A binder for this thiol-disulfide isomerase/thioredoxin has to meet a chemically mixed surface. Exposed aromatic rings lie among acidic and basic side chains, beside a loop rich in glycine and threonine. Covering the rings can displace water favorably, but covering a charged or polar group carries a cost unless the binder supplies a partner for it.

The target sequence is: MKYLLSALFVVITLSSFAQTQYEVIEKSGRRILKGIINRDLLANDTTFKWFRQQQEGYKPDTEIVSNIKSKAAEVQYLVFGGTWCGDTRFLLPKFYSLLDAAGVNEDRVSLVAVDYSKKTIGNLSEAFNIQRVPTFIVLKDGKEVGRVVEYGTTGQWDKEISEIVSGKK

The starting design, an 85-residue minibinder, is: GFERYSYYYKDGRFYIVDDEGEYYDADDFSPEELRELGKHLLLRTIVRVRDELGKEEYREYTRALFELMKDFFGLSDEFLEKVLQ

Structure prediction before any mutation:
């Protein structure tokens, strides 16, 4: 069982999630997604209107965009978020705006939704040691080269992602 | 996790409250937990205004908030230096 789960995790991190596999949890008027999702599920559903709303007003620094663009064909992103989570609702839409500005193909992003206990399909949150969301994992050649948890260590979550992507310190 | 907490400052005191309206004192946390929560809360606050403020105004806001929070949450000057780099 561990080997099958490990193999699944490797496959997921090496290839973008072209398909979805998720469940919907309805709790206290909230619609919570749990599993493998994509941007369209959030952007095209009025239940998640915060997605498009939180993209407004965000203008990533040109140097940050340039650093991400320079590696757009080399990196993959594995992102864990919670549709119930205020930090995810604030950051995740802006993350997609950043990648769009940098010309990053959406196929480079695997998006995983967790429930309130930070659990999801395939024990993915355990396998990647996800304790807080959002978590943005940067992969090169299928190997994690760094991650940014929530607002990062400095609040400059987008700059920190760009530094991991570009290899600049 | 920390996402469930918010804070406010009133009459010289900090109040920590969760998403169910329950209040917490500093003694409800270990010193390390309180410090890490304080870092999270400070970062959450400043990031939400970063795109609305000019660069210098953002730095001044960040310093003011840090000075307000540092003693209660046990935040270090080193943390502020990292945030302002």
């Amino acid at each position: 069982m561990k080997y099958l789960l490990s193999a699944l995790f490797v496959v997921i991190t090496l290839s973008s999630f072209a398909q979805t596999q998720y469940e919907v949890i309805e709790k206290s008027g909230r619609r919570i997604l749990k599993g493998i999702i994509n941007r369209d599920l959030l952007a095209n559903d009025t239940t998640f209107k915060w997605f498009r709303q939180q993209q407004e007003g965000y203008k990533p620094d040109t140097e940050i965009v340039s650093n991400i663009k320079s590696k757009a064909a080399e990196v993959q992103y594995l992102v864990f978020g919670g549709t119930w989570c205020g930090d995810t609702r604030f950051l995740l839409p802006k993350f997609y705006s950043l990648l769009d500005a940098a010309g990053v193909n959406e196929d480079r992003v695997s998006l995983v939704a967790v429930d309130y206990s930070k659990k999801t399909i395939g024990n993915l949150s355990e396998a990647f040691n996800i304790q807080r969301v959002p978590t943005f994992i940067v992969l090169k050649d299928g190997k994690e080269v760094g991650r940014v948890v929530e607002y990062g260590t400095t609040g400059q979550w987008d700059k920190e992602i760009s530094e991991i992507v570009s290899g600049k310190k | 996790g920390f996402e469930r907490y918010s804070y406010y400052y009133k009459d010289g005191r900090f109040y920590i409250v969760d998403d169910e309206g329950e209040y917490y004192d500093a003694d409800d946390f270990s010193p390390e937990e309180l410090r890490e929560l304080g870092k999270h809360l400070l970062l959450r606050t400043i990031v939400r205004v970063r795109d609305e403020l000019g660069k210098e105004e953002y730095r001044e806001y960040t310093r003011a908030l840090f000075e307000l929070m540092k003693d209660f949450f046990g935040l270090s000057d080193e943390f502020l230096e990292k945030v302002l780099q």

All structures and binding effects described here are predicted by computation, and none has been measured. The binder meets the target mainly through its first helix and its N-terminal loop. Each variant is made from, and compared with, the best design so far, called the template. Substitutions always refer to the binder.

Q85S shortens the binder's C-terminal glutamine, which only grazes the target's Gln156. The variant ranks level with the template, which is retained. Serine makes the same glancing contact, suggesting that little depends on this side chain.

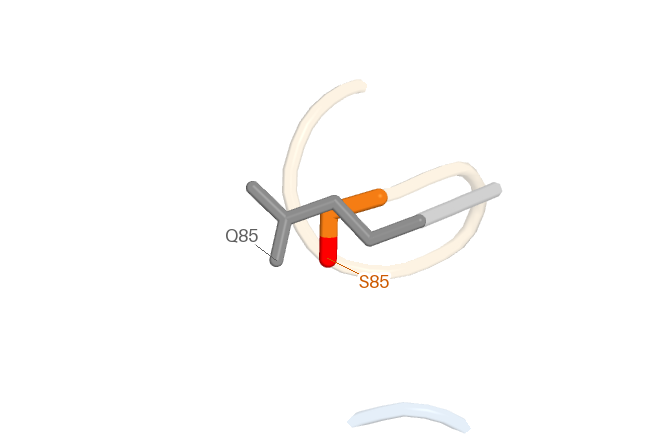
Close-up of Q85S, with the old side chain gray and the new one orange; target residues, blue in these close-ups, are too distant to appear here. Here and below, any dashes link polar atoms that lie close in one sampled model; some don't hold up in repeat predictions, and the text doesn't count them.

L43N and R44H alter neighbors on the first helix. Leu43 rests against the target's Thr154, while Arg44 forms a salt bridge with its Asp87 and lies against its Tyr151. Together they are predicted to diminish binding sharply. The binder cannot be placed reliably; the loss of a nonpolar contact, a charge pair or both could be responsible.

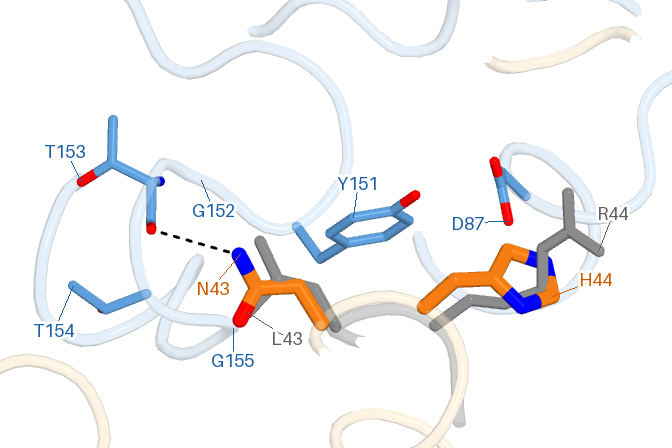
L43N and R44H, shown with the target's Asp87 and Tyr151 to Gly155.

L43A trims the same leucine, and K82R replaces a third-helix lysine that also brushes the target's Thr154. This variant ranks far lower. Ala43 hardly reaches the target's Tyr151, Thr154 and Gly155, although Arg82 gains a backbone hydrogen bond with its Gln156. Lost packing at position 43 is a plausible cause, but the substitutions are not separated.

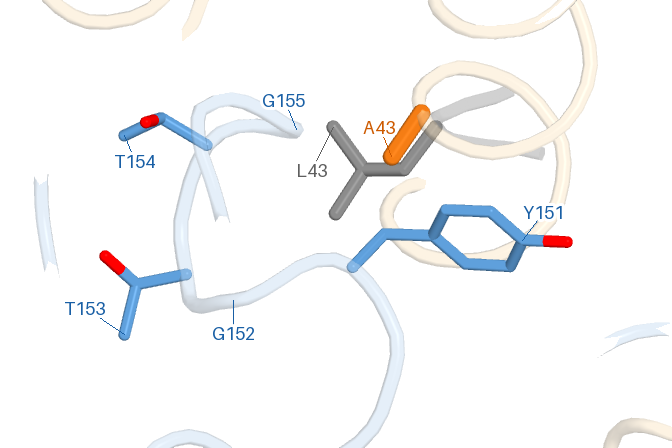
L43A beside the target loop from Tyr151 to Gly155.

R50A removes the first-helix arginine that pairs with the target's Asp158. Predicted binding falls steeply, and no dependable arrangement of the complex emerges. Alanine has neither the reach nor the charge to engage the aspartate, so the salt bridge appears to help position the helix.

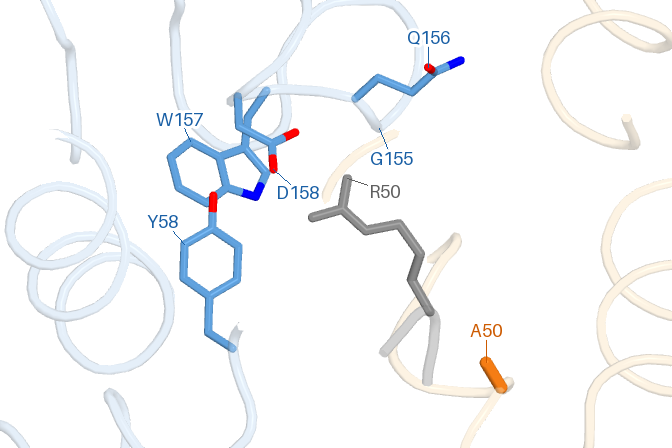
R50A laid onto the earlier design's pose, with the target's Tyr58, Gln156, Trp157 and Asp158.

D19F changes a loop residue with no lasting target contact, while R44H again replaces the partner of the target's Asp87 and Tyr151. The pair ranks lower. Phe19 stays out of the interface, and His44 keeps the tyrosine contact but loses the salt bridge. The binder's His40 gains a hydrogen bond to the target's Arg132, while its Glu3 leaves the target's Trp84. Histidine, shorter and mostly neutral, is probably a poor match for the aspartate.

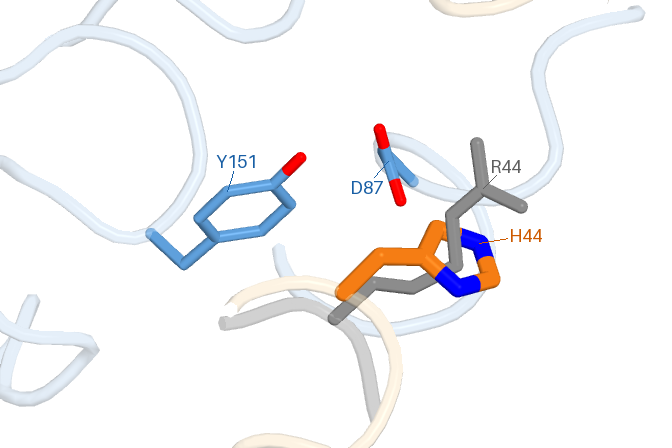
R44H with the target's Asp87 and Tyr151.

R4E reverses a charge in the N-terminal loop, where Arg4 makes no persistent contact with the target. The substitution is predicted to boost binding, and the variant becomes the template. Glu4 finds no partner either, but the binder's Glu3 now meets the target's Cys85, and its His40 lies against the target's Glu150. The benefit may be indirect, through loop position or overall charge; the contacts do not settle it.

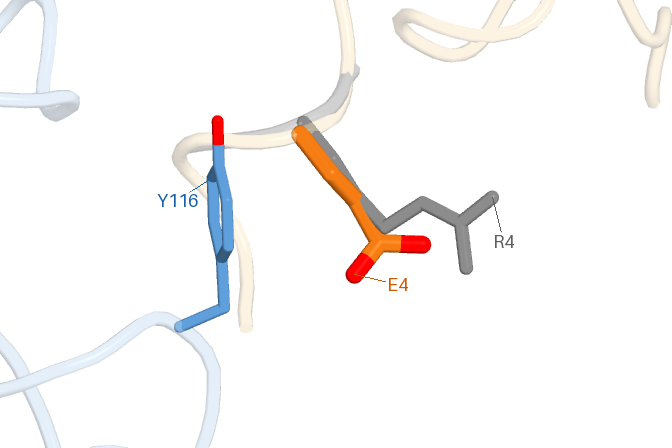
R4E with the target's Tyr116.

E3D, H40Y and V47N come next, in combination. Glu3 touches the target's Trp84 and Cys85 and pairs with its Lys118, though close to the like-charged Glu150. On the first helix, His40 hydrogen-bonds to the target's Asp87 and Glu150 and touches its Tyr151, while Val47 sits against its Phe90, Tyr151 and Gly155. The variant ranks below the template. Asp3 loses the lysine, Tyr40 bonds to Asp87 but leaves Tyr151, and Asn47 bonds to the Gly155 backbone. The binder's Arg44 also loses its salt bridge, and its Arg48 a hydrogen bond to the target's Gly86 backbone. The new polar contacts seem not to repay these losses.

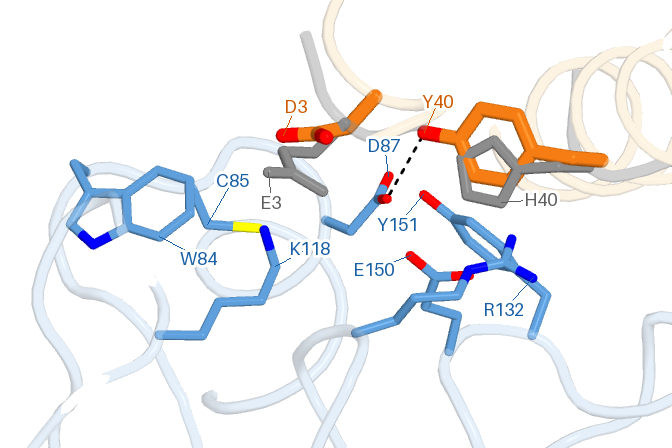
H40Y and E3D among the target's Trp84, Asp87, Lys118, Glu150 and Tyr151.

H40F and V47A revisit the histidine beside the target's Asp87, Glu150 and Tyr151, and the valine against its Phe90, Tyr151 and Gly155. This combination ranks higher and is carried forward. Phe40 gives up the hydrogen bonds but still lies against Glu150 and Tyr151, and Ala47 keeps Tyr151 and Gly155. The binder's Leu43 gains the target's Thr153, while its Glu3 leaves Cys85. A nonpolar ring and a smaller side chain may seat the helix better, though neither can be credited alone.

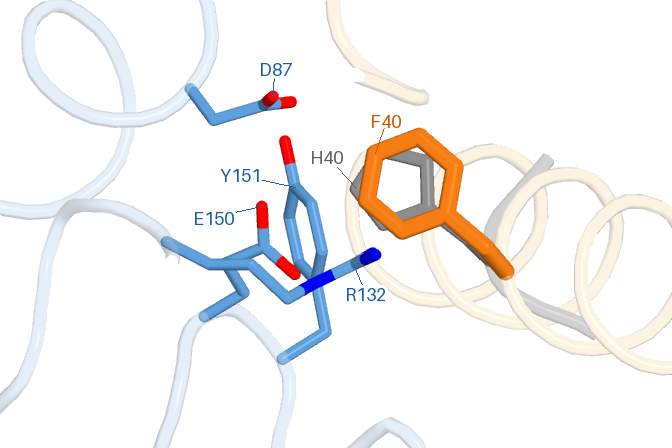
H40F with the target's Asp87, Arg132, Glu150 and Tyr151.

Y23E puts an acid in place of a loop tyrosine that lies outside the interface. Predicted binding is essentially unchanged, and the template stands. Glu23 likewise stays clear of the target, which probably explains the tolerance.

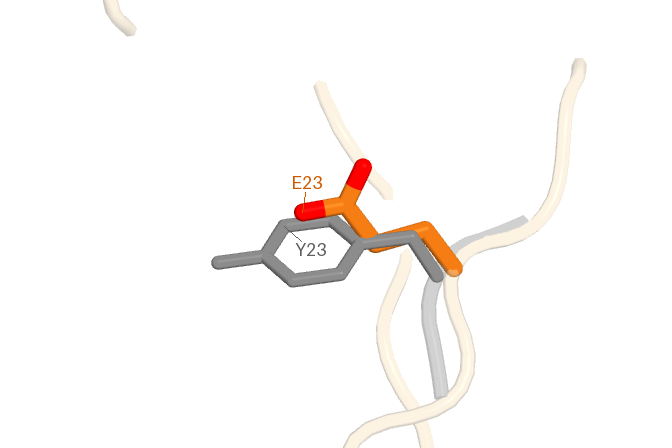
Y23E, with no target residue near enough to be drawn.

R44H is now made alone, replacing the arginine that joins the target's Asp87 and Tyr151. The variant ranks far lower and yields no trustworthy model of the complex. This isolates the effect of the histidine and supports the inference that the position needs a long, positive side chain.

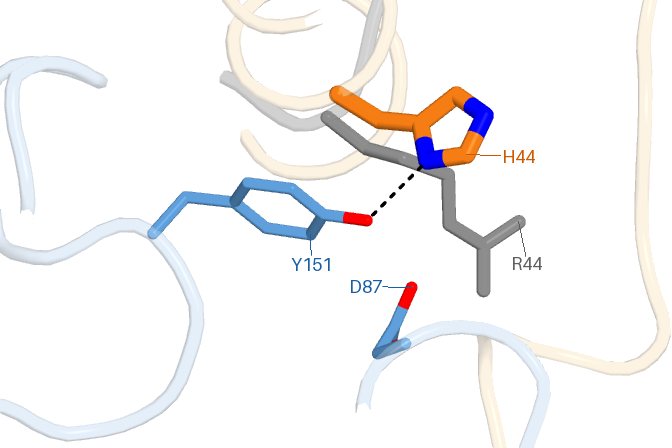
R44H beside the target's Asp87 and Tyr151.

R50Y exchanges the partner of the target's Asp158 for an aromatic residue. It is predicted to diminish binding greatly. Tyr50 touches and hydrogen-bonds to the target's Gln156, but the salt bridge is gone, and the binder's Leu43 slips off the target's Gly155. As with alanine, the missing charge is the likely cause, and bulk does not appear to compensate.

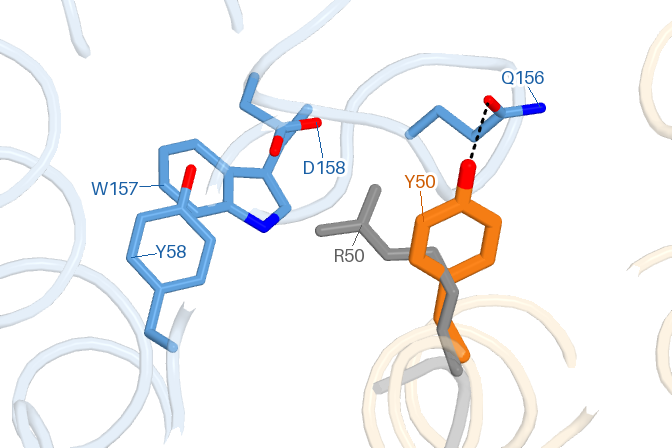
R50Y with the target's Tyr58, Gln156, Trp157 and Asp158.

L43H places a polar ring where leucine covers the target's Thr153, Thr154 and Gly155. The result ranks lower. His43 keeps those contacts, adds the target's Tyr151, and hydrogen-bonds to the backbone of its Gly152 and Thr153. A richer set of contacts need not be more favorable: stripping water from the imidazole may cost more than the bonds return.

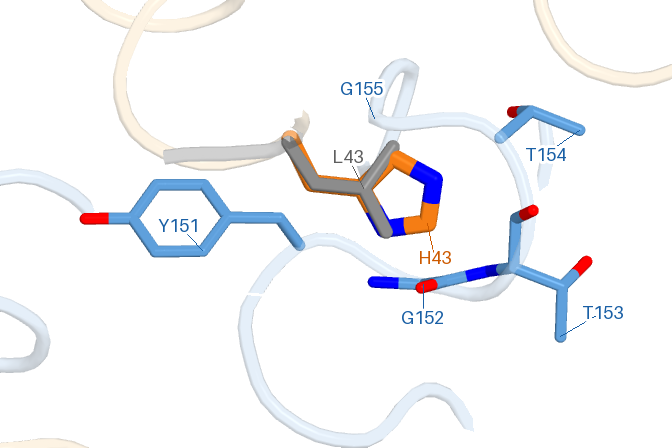
L43H against the target loop from Tyr151 to Gly155.

A47S adds a hydroxyl to the alanine facing the target's Tyr151 and Gly155, and F79N replaces a third-helix phenylalanine that skims its Thr153. The predicted loss of binding is large, and the binder's placement becomes uncertain. Serine may be unwelcome in a close nonpolar contact, or removing the phenylalanine may loosen the binder's own fold.

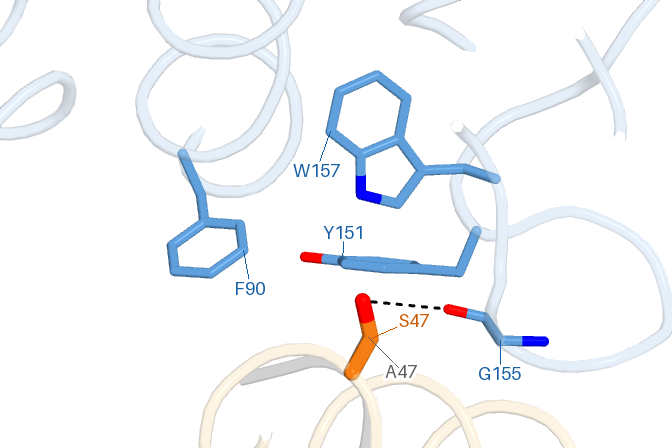
A47S with the target's Phe90, Tyr151, Gly155 and Trp157.

L34F, L42F and D51L all fall on the first helix. Neither leucine regularly contacts the target, and Asp51 only brushes its Gly57 and Tyr58. The variant ranks higher and becomes the template. Both phenylalanines remain outside the interface, whereas Leu51 nestles against the target's Tyr58, Phe90 and Lys94. The binder's Arg50 adds contact with the target's Gln156, and its Arg48 loses the Gly86 hydrogen bond. Leucine should suit the aromatic rings and the lysine's hydrocarbon stem, making it the likeliest contributor, although the phenylalanines could help internally.

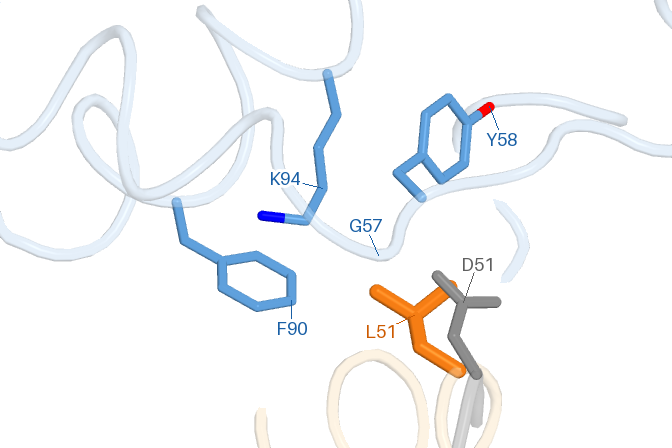
D51L with the target's Gly57, Tyr58, Phe90 and Lys94.

R44M removes the charge facing the target's Asp87 and Tyr151, while I46L reshapes a neighboring residue at the edge of its Thr154. The design ranks much lower, with no reliable bound position. Methionine is long and flexible but cannot form a salt bridge, which fits the histidine results, though Leu46 may share the responsibility.

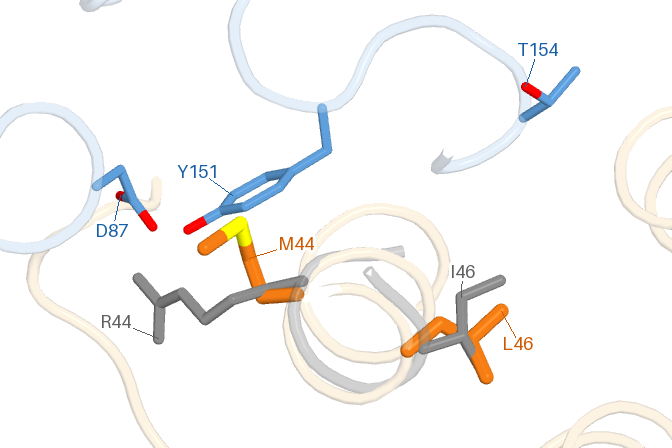
R44M and I46L laid onto the earlier design's pose, with the target's Asp87, Tyr151 and Thr154.

R44E, A47G and R48K alter the center of the interface. Both arginines pair with the target's Asp87, all three residues meet its Tyr151, and Arg48, which hydrogen-bonds to that tyrosine, also lies against its Phe90. The combination is predicted to diminish binding severely. Glu44 brings a like charge close to Asp87, Gly47 makes only faint contact, and Lys48 touches the rings without the salt bridge or hydrogen bond. The binder's Phe40 also leaves Tyr151. Repulsion at an unpaired aspartate probably contributes, and glycine may weaken the helix.

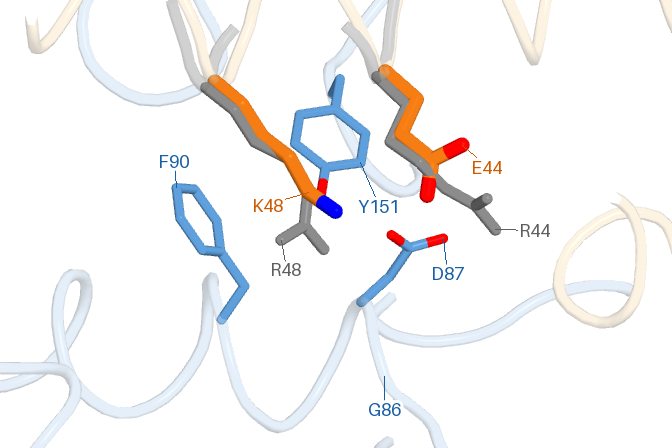
R48K and R44E with the target's Gly86, Asp87, Phe90 and Tyr151.

G1E, E3L and R50S affect opposite ends of the interface. Gly1 grazes the target's Lys118, Glu3 pairs with that lysine and touches its Trp84, and Arg50 engages its Gln156 and Asp158. This variant ranks lower. Glu1 and Ser50 make no sustained target contact, and Leu3 scarcely reaches the lysine. Lost charge pairing at either end could explain the decline.

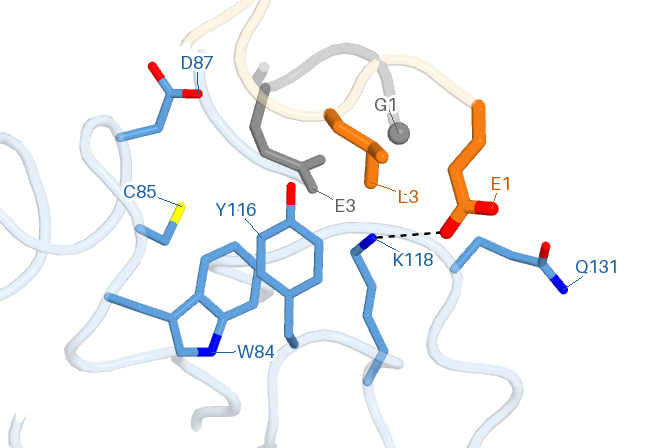
E3L and G1E with the target's Trp84, Tyr116 and Lys118.

R50H shortens the side chain that spans the target's Gln156 and Asp158. Predicted binding diminishes, so the template is kept. His50 still touches the glutamine but forms no salt bridge. Like alanine, tyrosine and serine, it lacks the dependable positive charge that this position seems to require.

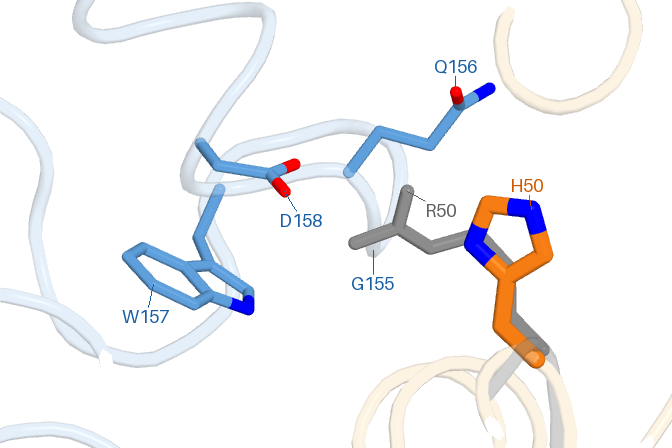
R50H with the target's Gly155, Gln156, Trp157 and Asp158.

The best design overall carries R4E, L34F, H40F, L42F, V47A and D51L. It ranks far higher than the starting design, and its interface is predicted with confidence.

Its sequence is: GFEEYSYYYKDGRFYIVDDEGEYYDADDFSPEEFRELGKFLFLRTIARVRLELGKEEYREYTRALFELMKDFFGLSDEFLEKVLQ

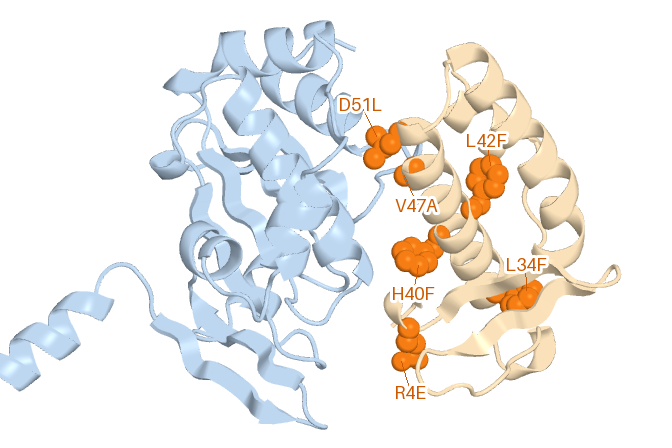
The final complex, with the target pale blue, the binder pale orange, and side chains that differ from the start as orange spheres.

The predictions favor a helix that supplies positive charge to the target's aspartates and nonpolar surface to the residues around them. The clearest preferences are for arginine at binder position 44, facing Asp87, and at position 50, facing Asp158. Binder Arg48 also pairs with Asp87, and binder Glu3 with Lys118, though neither was changed alone. An acid is favored over arginine at position 4, without a direct contact to explain it.

Among the nonpolar positions, the favored design places phenylalanine at 40 against the target's Glu150 and Tyr151, leucine at 43 on its threonine-rich loop, alanine at 47 against its Tyr151 and Gly155, and leucine at 51 among its Tyr58, Phe90 and Lys94. The choices at 40, 47 and 51 rest on combined substitutions. The predictions argue against neutral or acidic replacements for the arginines at 44 and 50, against polar or much smaller residues at 43, and, less certainly, against polar residues at 47. Added hydrogen bonds are not predicted to make up for a lost salt bridge or a well-fitted nonpolar side chain.